# Reading a Binder Interface on a Condensation Domain

The most distinctive residue of this site is a tryptophan. It sits on a target helix, beside a strand whose edge lies open to a binding partner. The target is a condensation domain-containing protein from *Methylotuvimicrobium buryatense*. Structures and binding effects alike were computed in this document, never observed in an experiment.

Target sequence: MAPSRNASIPLSYAQQRLWFLDQLEPDNPFYNIPVALRLTGRLDLAALTQSFAAIVNRHEILRTVFETGSDGVAVQTVRPNLAVEMEHIDLTGLEPGQDAAWQALCRQEAAKPFDLRNGPLIRARLLRLRDSAEQQDAVLLLTMHHIVR

Starting binder sequence: SEEEREAARIMREAVRAILREYARIVARGEPGEVRYDVEVFVFTERGRLLEERFELVVPPPPSN

Predicted starting complex, target first:
Amino acid sequence: MAPSRNASIPLSYAQQRLWFLDQLEPDNPFYNIPVALRLTGRLDLAALTQSFAAIVNRHEILRTVFETGSDGVAVQTVRPNLAVEMEHIDLTGLEPGQDAAWQALCRQEAAKPFDLRNGPLIRARLLRLRDSAEQQDAVLLLTMHHIVR
Amino acid sequence: SEEEREAARIMREAVRAILREYARIVARGEPGEVRYDVEVFVFTERGRLLEERFELVVPPPPSN
Repeated sequence: MAPSRNASIPLSYAQQRLWFLDQLEPDNPFYNIPVALRLTGRLDLAALTQSFAAIVNRHEILRTVFETGSDGVAVQTVRPNLAVEMEHIDLTGLEPGQDAAWQALCRQEAAKPFDLRNGPLIRARLLRLRDSAEQQDAVLLLTMHHIVR
Repeated sequence: SEEEREAARIMREAVRAILREYARIVARGEPGEVRYDVEVFVFTERGRLLEERFELVVPPPPSN
């Protein structure tokens, strides 16, 4: 007999509302929460990646998935092994000044729907704008679903 | 709304946690102080808005 998995638990009232809205309009990005951090300095990109991974590992809600059970009751379950990676995008070669290009990518990423059934509920992209020996300029784009609570 | 304010609070806490963890890792690997300019932006239907600007200072490890 296999060891038991994480138990399913009920949704809070706020989560139930968001789960219902997601089922009504599954591709609607209105409930995405995007933020961008522009970081300038001598960046350690491996440390950034490690930091994001540590936060996802520390916070079970970021690795939680949702479904409606056989009794019609919505439940949530923590996935202990749900991988969440930070994609690196090289924009150091773009010419027109970085604002228009990285803003468009941020808006595209912010608009991507989350899959609440399969997760994850957060994603990160690291956009490299300038990379010299002494200084880097990058944008860390984080997007999270409102259901995270 | 209250739900929007709560969502914003949760995201700000995630950002803060990531930056704190980043500083902790960097401090263990760097002999001197490291400083970063940080700009925080939110996205609206009308575009990107600068929400906050500050400096992240990673102090050098304690000397003996």

The tryptophan is Trp102. The open strand runs from Ile33 to Gly41, and a second helix (Ala47 to Arg58) and a strand (Leu140 to Met144) complete the site. The binder, 64 residues long, laid its long first helix over the second helix and the Leu140 strand. Its first strand paired with the target's open strand, and its second strand reached Trp102.

Each trial altered the running best. A set of substitutions was carried forward only if it was predicted to improve on that design; otherwise it was dropped.

## Trial 1: A17Y, I18F, V38D

Effect on affinity, A17Y with I18F and V38D: strongly detrimental, as predicted. In the running best, the binder's Ala17 and Ile18, mid-helix, lay against the target's Ile55, and Ile18 also touched Leu142. Val38, on the first strand, covered Leu39. With the substitutions, none of the three positions settled into a reliable modelled placement. Asp38 may have contributed by setting a charge against nonpolar Leu39, but the trial cannot separate the three.

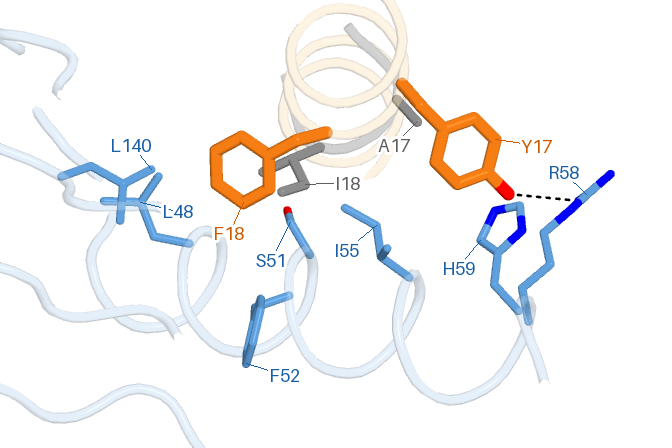
Close-up of I18F and A17Y near the target's Leu48, Ile55 and Leu140, with the old side chains gray, the new ones orange and the target's residues blue. These views use one predicted model apiece and draw its polar contacts as dashes; the discussion ignores those that don't recur across predictions.

## Trial 2: E6A, I10Q, Y22F

Flagging E6A, I10Q and Y22F together: predicted to be indistinguishable from the running best. Glu6, early in the helix, had only grazed Arg149, and Ala6 held nothing steadily. Gln10 kept the contacts of Ile10 with Met144, Val148 and Arg149. Tyr22, near the helix's far end, had hydrogen-bonded through its side chain to the backbone of Asp44, and through its own backbone to Ser51. Phe22 lost both bonds but still packed on Ala47 and Leu48, perhaps because it kept an aromatic ring.

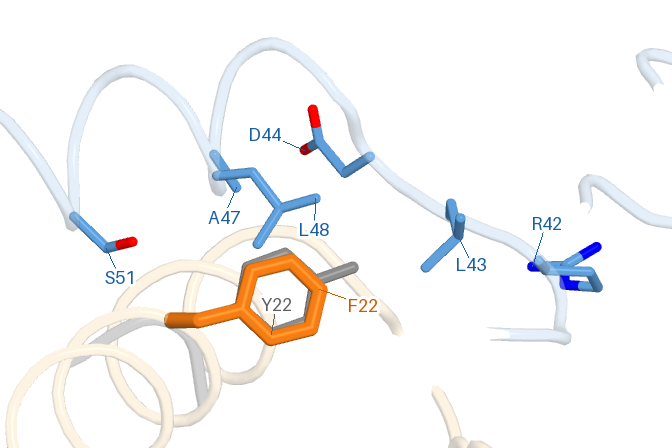
Close-up of Y22F beside the target's Asp44, Ala47, Leu48 and Ser51.

## Trial 3: E39I, F43K

The binder with E39I and F43K should bind the target less avidly than the running best, according to the prediction. Both positions are on the first strand. Ile39 kept the backbone pairing of Glu39 with Arg38. Phe43 had packed on Pro34, Ala36 and Cys106, whereas Lys43 held no steady contact. A likely reason is that a charged lysine suits this mostly nonpolar pocket poorly.

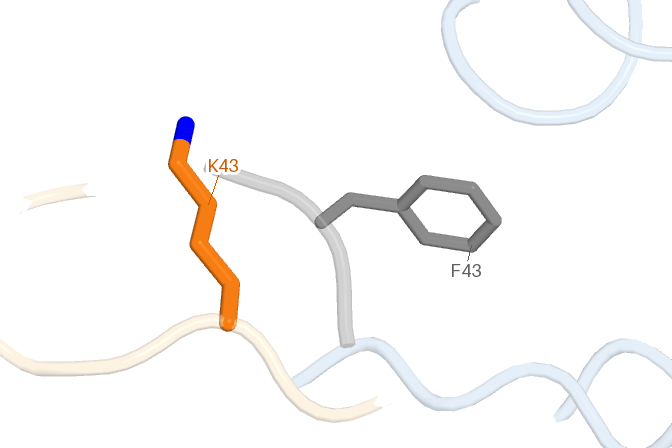
Close-up of F43K, with the old binder laid onto the new pose and no target residue close enough to be drawn.

## Trial 4: E3L, I10N, R35W

Effect on affinity, E3L with I10N and R35W: strongly detrimental, as predicted. Glu3, at the start of the helix, lost its salt bridge with Arg17, and Leu3 only skimmed its surroundings. Asn10 exchanged the packing of Ile10 for a side-chain hydrogen bond to the backbone of Val148. Trp35, opening the first strand, touched the target as lightly as Arg35 had. Farther off, Glu30 and Tyr36 lost their contacts with Arg42. The shorter, polar Asn10 may have cost nonpolar contact, though its share of the loss is unknown.

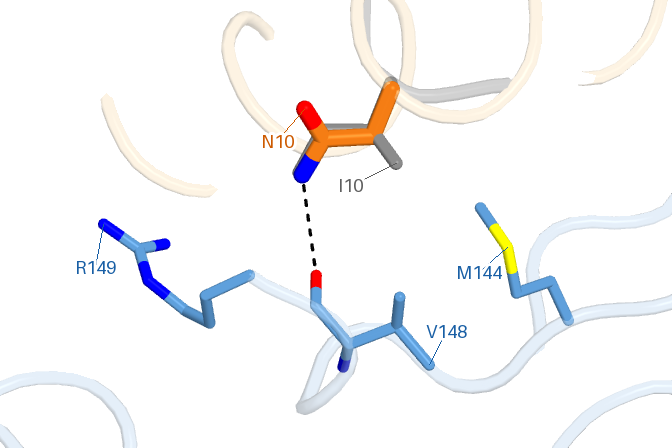
Close-up of I10N beside the target's Met144, Val148 and Arg149.

## Trial 5: M11R, I18M

Flagging M11R and I18M together: predicted to be tighter than the running best. Arg11 kept the contacts with Ile33 and Val35 but gave up those of Met11 with Leu142, Thr143 and Met144. Met18 held Ile55 and Leu142 and added Ser51 and Phe52. Near the helix start, Glu3 gained a backbone hydrogen bond to His146. Met18's long nonpolar side chain probably suits this largely nonpolar patch, but the pair was not separated. Both substitutions were carried forward.

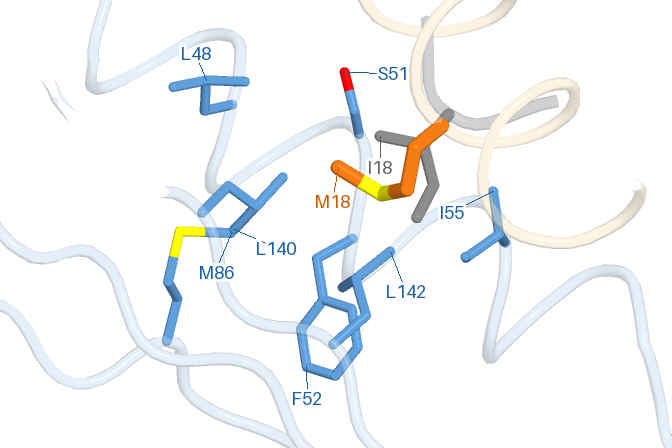
Close-up of I18M among the target's Ser51, Phe52, Ile55 and Leu142.

## Trial 6: I25R, D37T, R48M

The binder with I25R, D37T and R48M should bind the target more avidly than the running best, according to the prediction. Arg25, near the helix's end, kept the contacts of Ile25 with Ala47 and Gln50 and added Ser51. Thr37 preserved the backbone pairing with Thr40. On the second strand, Arg48 had touched Trp102 and Gln103 while sitting close to the like-charged Arg38. Met48 kept both contacts and added Cys106. Removing that repulsion may have helped, but the credit belongs to the set. All three were carried forward.

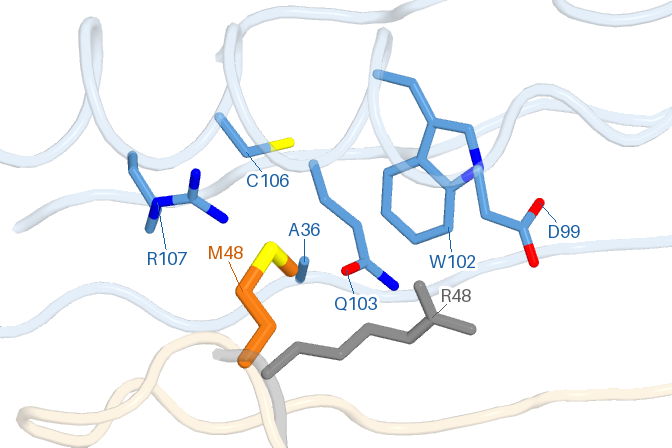
Close-up of R48M beside the target's Trp102, Gln103 and Cys106.

## Trial 7: E6A, A17I, F43M

Effect on affinity, E6A with A17I and F43M: none expected. Ala6 gave up most of Glu6's contact with His146 and Arg149. Ile17 stayed against Ile55, as Ala17 had. Phe43 by now touched seven target residues, and Met43 kept three: Pro34, Arg107 and Ala110. Met43 is also nonpolar, which may be why this narrower contact was tolerated.

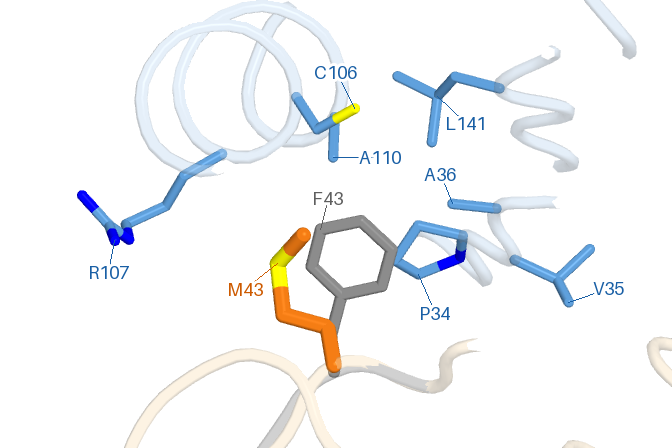
Close-up of F43M beside the target's Pro34, Cys106, Arg107 and Ala110.

## Trial 8: I10K, A17P, R35K

Flagging I10K, A17P and R35K together: predicted to be looser than the running best. Lys10 still packed on Ile33 and Met144 and hydrogen-bonded through its side chain to the backbone of Val148, but it came close to Arg149. Pro17 only brushed Ile55, while Lys35 was as peripheral as Arg35. Glu3, Ala7 and Ala14 each lost a contact. Like charge between Lys10 and Arg149 is one plausible cost; Pro17 could be another.

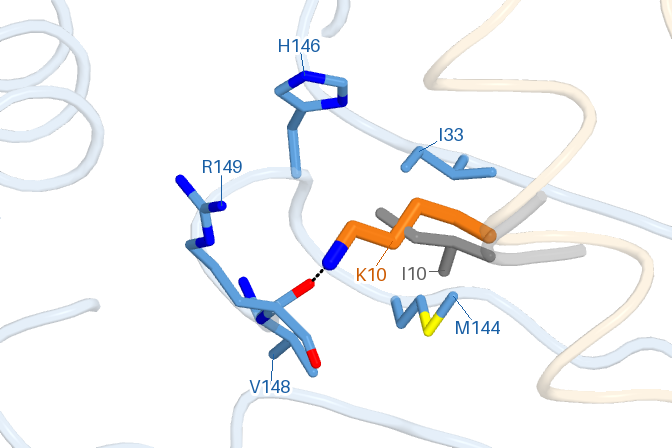
Close-up of I10K beside the target's Ile33, Met144, Val148 and Arg149.

## Trial 9: E6S, E21K, Y22L

The binder with E6S, E21K and Y22L should bind the target far less avidly than the running best, according to the prediction. Ser6 lost Glu6's contacts with His146 and Arg149. Glu21, in the later part of the helix, had formed a salt bridge with Arg58; Lys21 found no steady contact. Leu22 lost both of Tyr22's hydrogen bonds but packed on Leu48, Ser51 and Ile55. Lys21 probably fits badly because it brings positive charge towards Arg58, although the three effects remain entangled.

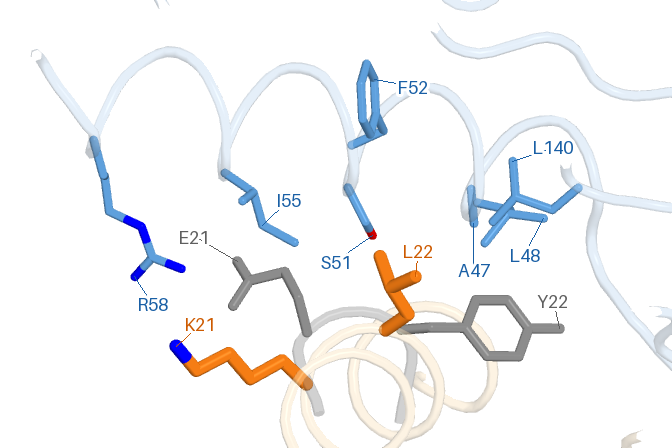
Close-up of Y22L and E21K near the target's Leu48, Ser51, Ile55 and Arg58.

## Trial 10: E3A, A7V

Effect on affinity, E3A with A7V: none expected. Ala3 lost the backbone hydrogen bond to His146, and Ile10 let go of Val148. Val7, one helical turn on from position 3, still packed on Ile33, as Ala7 had. Both Ala and Val are small and nonpolar, which may explain why that contact survived.

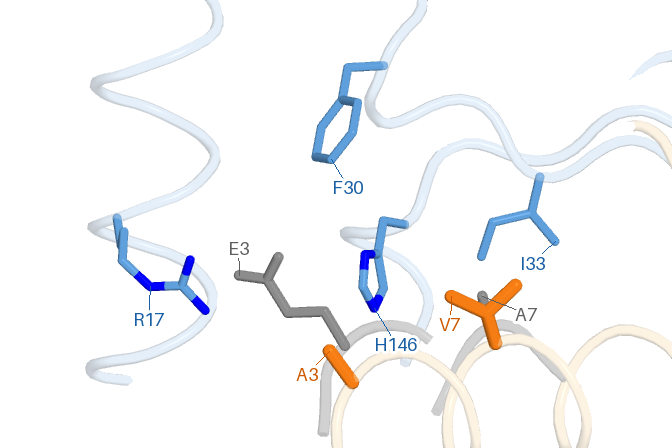
Close-up of A7V and E3A near the target's Arg17, Ile33 and His146.

## Trial 11: E6Q, I10M, M18K

Flagging E6Q, I10M and M18K together: predicted to be much looser than the running best. Met18 had packed on Leu48, Ser51, Phe52, Ile55, Leu140 and Leu142, and Lys18 held none of them. Gln6 and Met10 also lost steady contact, as did Ala14 and Ala17 nearby. A charged side chain in Met18's mostly nonpolar patch is a likely contributor, though not an isolated one.

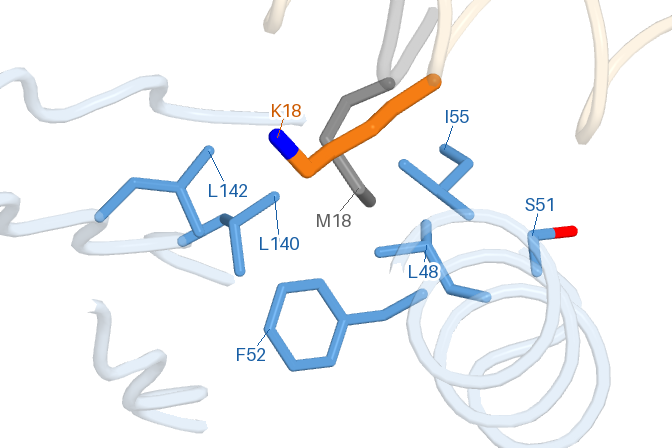
Close-up of M18K among the target's Leu48, Phe52, Ile55, Leu140 and Leu142.

## Trial 12: E3M, E39D, F41I

The binder with E3M, E39D and F41I should bind the target as avidly as the running best, according to the prediction. Met3 kept the backbone hydrogen bond to His146 and added Tyr31. Asp39 kept its backbone pairing and also packed on Arg38. Ile41, mid-strand, kept its pairing with Ala36 but packed there instead of on Trp102. The preserved strand pairing may account for the small effect.

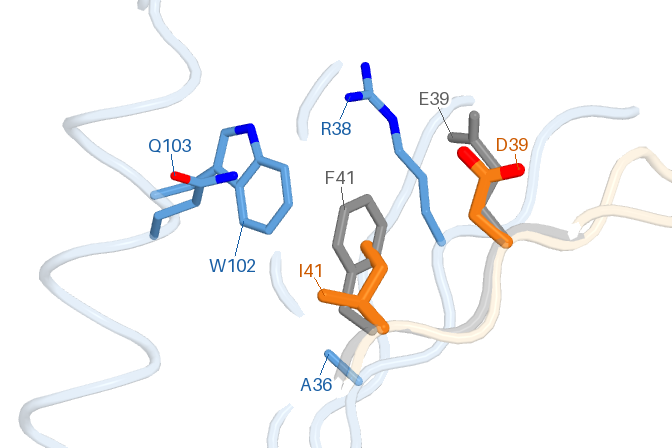
Close-up of F41I and E39D near the target's Ala36, Arg38 and Trp102.

## Trial 13: Y22F, V34E, F41V

Effect on affinity, Y22F with V34E and F41V: none expected. Phe22 lost the side-chain bond to Asp44's backbone but kept its own backbone bond to Ser51. Glu34, just before the first strand's main pairing stretch, formed a salt bridge with Arg42, which Val34 had only grazed. Val41 kept the pairing with Ala36 and gave up Trp102. Opposite charges explain the new salt bridge, yet it brought no predicted gain for the set.

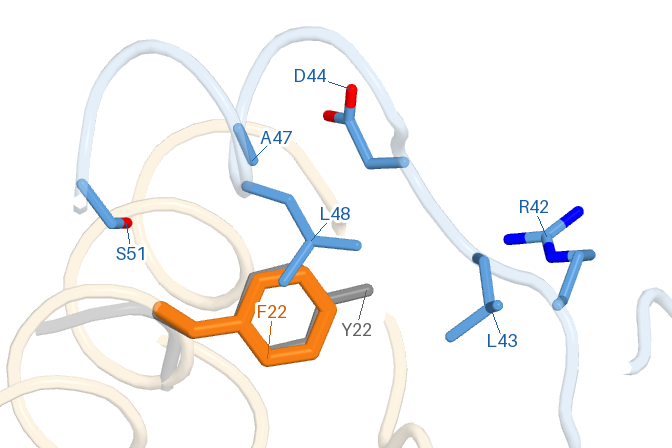
Close-up of Y22F beside the target's Arg42, Asp44, Ala47 and Leu48.

## Trial 14: Y22W, M48L

Flagging Y22W and M48L together: predicted to be indistinguishable from the running best. Trp22 kept both hydrogen bonds and reached Leu39 and Leu43 as well as Ala47 and Leu48. Leu48 of the binder stayed on Trp102 and Gln103, exchanging Cys106 for Arg107. Each new side chain resembles the old in character, one aromatic and the other nonpolar, which may explain the even result.

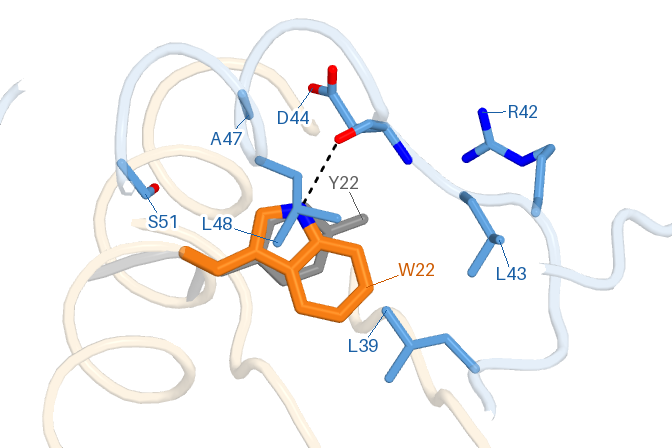
Close-up of Y22W beside the target's Leu39, Leu43, Asp44, Ala47 and Leu48.

## Trial 15: E21A, T37F

The binder with E21A and T37F should bind the target as avidly as the running best, according to the prediction. Ala21 lost the salt bridge with Arg58 but still packed on Ser51 and gained a backbone hydrogen bond to it. Phe37 kept the backbone pairing with Thr40. Unlike Lys21, Ala21 brings no positive charge near Arg58, which may be why it was tolerated.

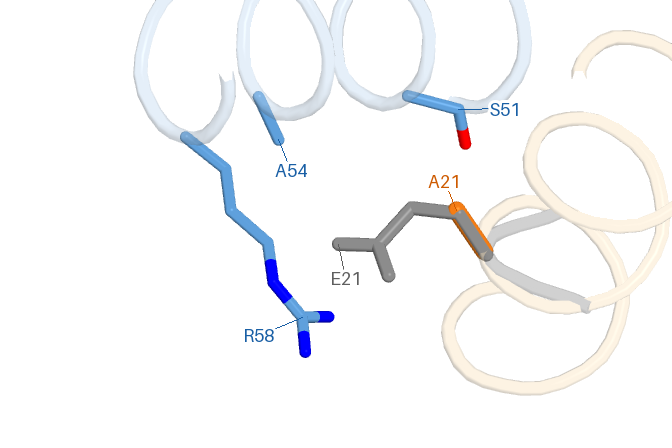
Close-up of E21A beside the target's Ser51, Ala54 and Arg58.

## Trial 16: E6L, Y22F

Effect on affinity, E6L with Y22F: none expected. Leu6 lost His146 and only grazed Arg149. Phe22 gave up the side-chain hydrogen bond but kept the packing on Asp44, Ala47 and Leu48 and the backbone bond to Ser51. The retained aromatic ring again offers a plausible reason.

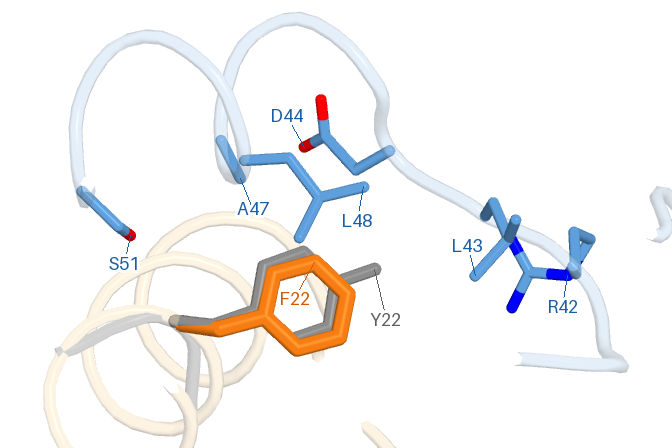
Close-up of Y22F beside the target's Asp44, Ala47, Leu48 and Ser51.

## Trial 17: M18D, T37Q

Flagging M18D and T37Q together: predicted to be much looser than the running best. Asp18 kept only Ile55 of Met18's six contacts. Gln37 held the backbone pairing with Thr40. Near the helix start, Glu3, Glu6 and Ala7 lost contacts with His146 or Ile33. The short, charged Asp18 probably suits the nonpolar patch poorly, though T37Q was tried alongside it.

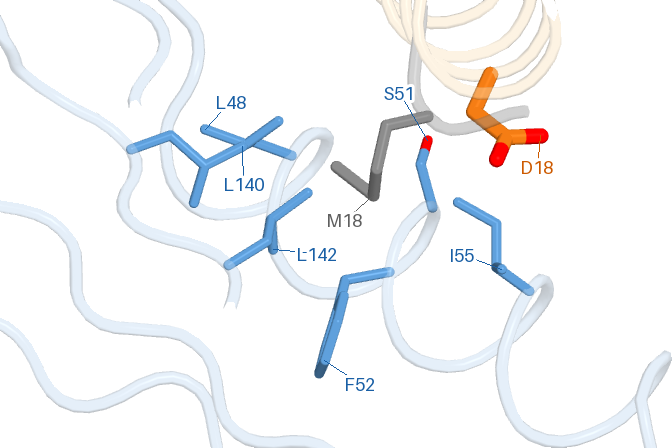
Close-up of M18D among the target's Leu48, Phe52, Ile55, Leu140 and Leu142.

## The final design

The overall best was the running best from Trial 6, which differs from the start by M11R, I18M, I25R, D37T and R48M. It was predicted to bind better than the starting design, with a confidently modelled interface.

Final binder sequence: SEEEREAARIRREAVRAMLREYARRVARGEPGEVRYTVEVFVFTERGMLLEERFELVVPPPPSN

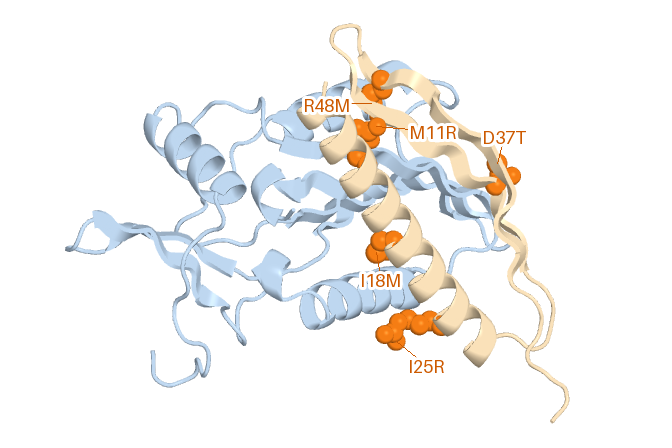
The whole final complex, with the target pale blue, the binder pale orange and the side chains that differ from the start shown as orange spheres.

## What this target wants from a binder

The predictions favor a long, flexible nonpolar side chain at binder position 18, facing Leu48, Phe52, Ile55, Leu140 and Leu142. Methionine was in a favored pair, while sets with Lys, Asp or Phe there fared much worse. Position 43 calls for a nonpolar side chain against Pro34 and Ala110: Met was tolerated, but a set with Lys was not. At position 22, Phe and Trp served about as well as Tyr. Leu appeared only in a poor set that also contained E21K, so its own effect is unclear.

Position 48 favors a nonpolar side chain beside Trp102, with Met or Leu predicted to do equally well. At position 41, Ile and Val matched Phe while the strand pairing held. Position 21 accepted Glu or Ala, and positive charge near Arg58 is best avoided. Position 10 tolerated Gln early on, but sets with Asn, Lys or Met did worse, always in company. Positions 3 and 6 look permissive, since several of their contacts were lost without predicted cost. Because every trial combined substitutions, these preferences are guides to be tested singly.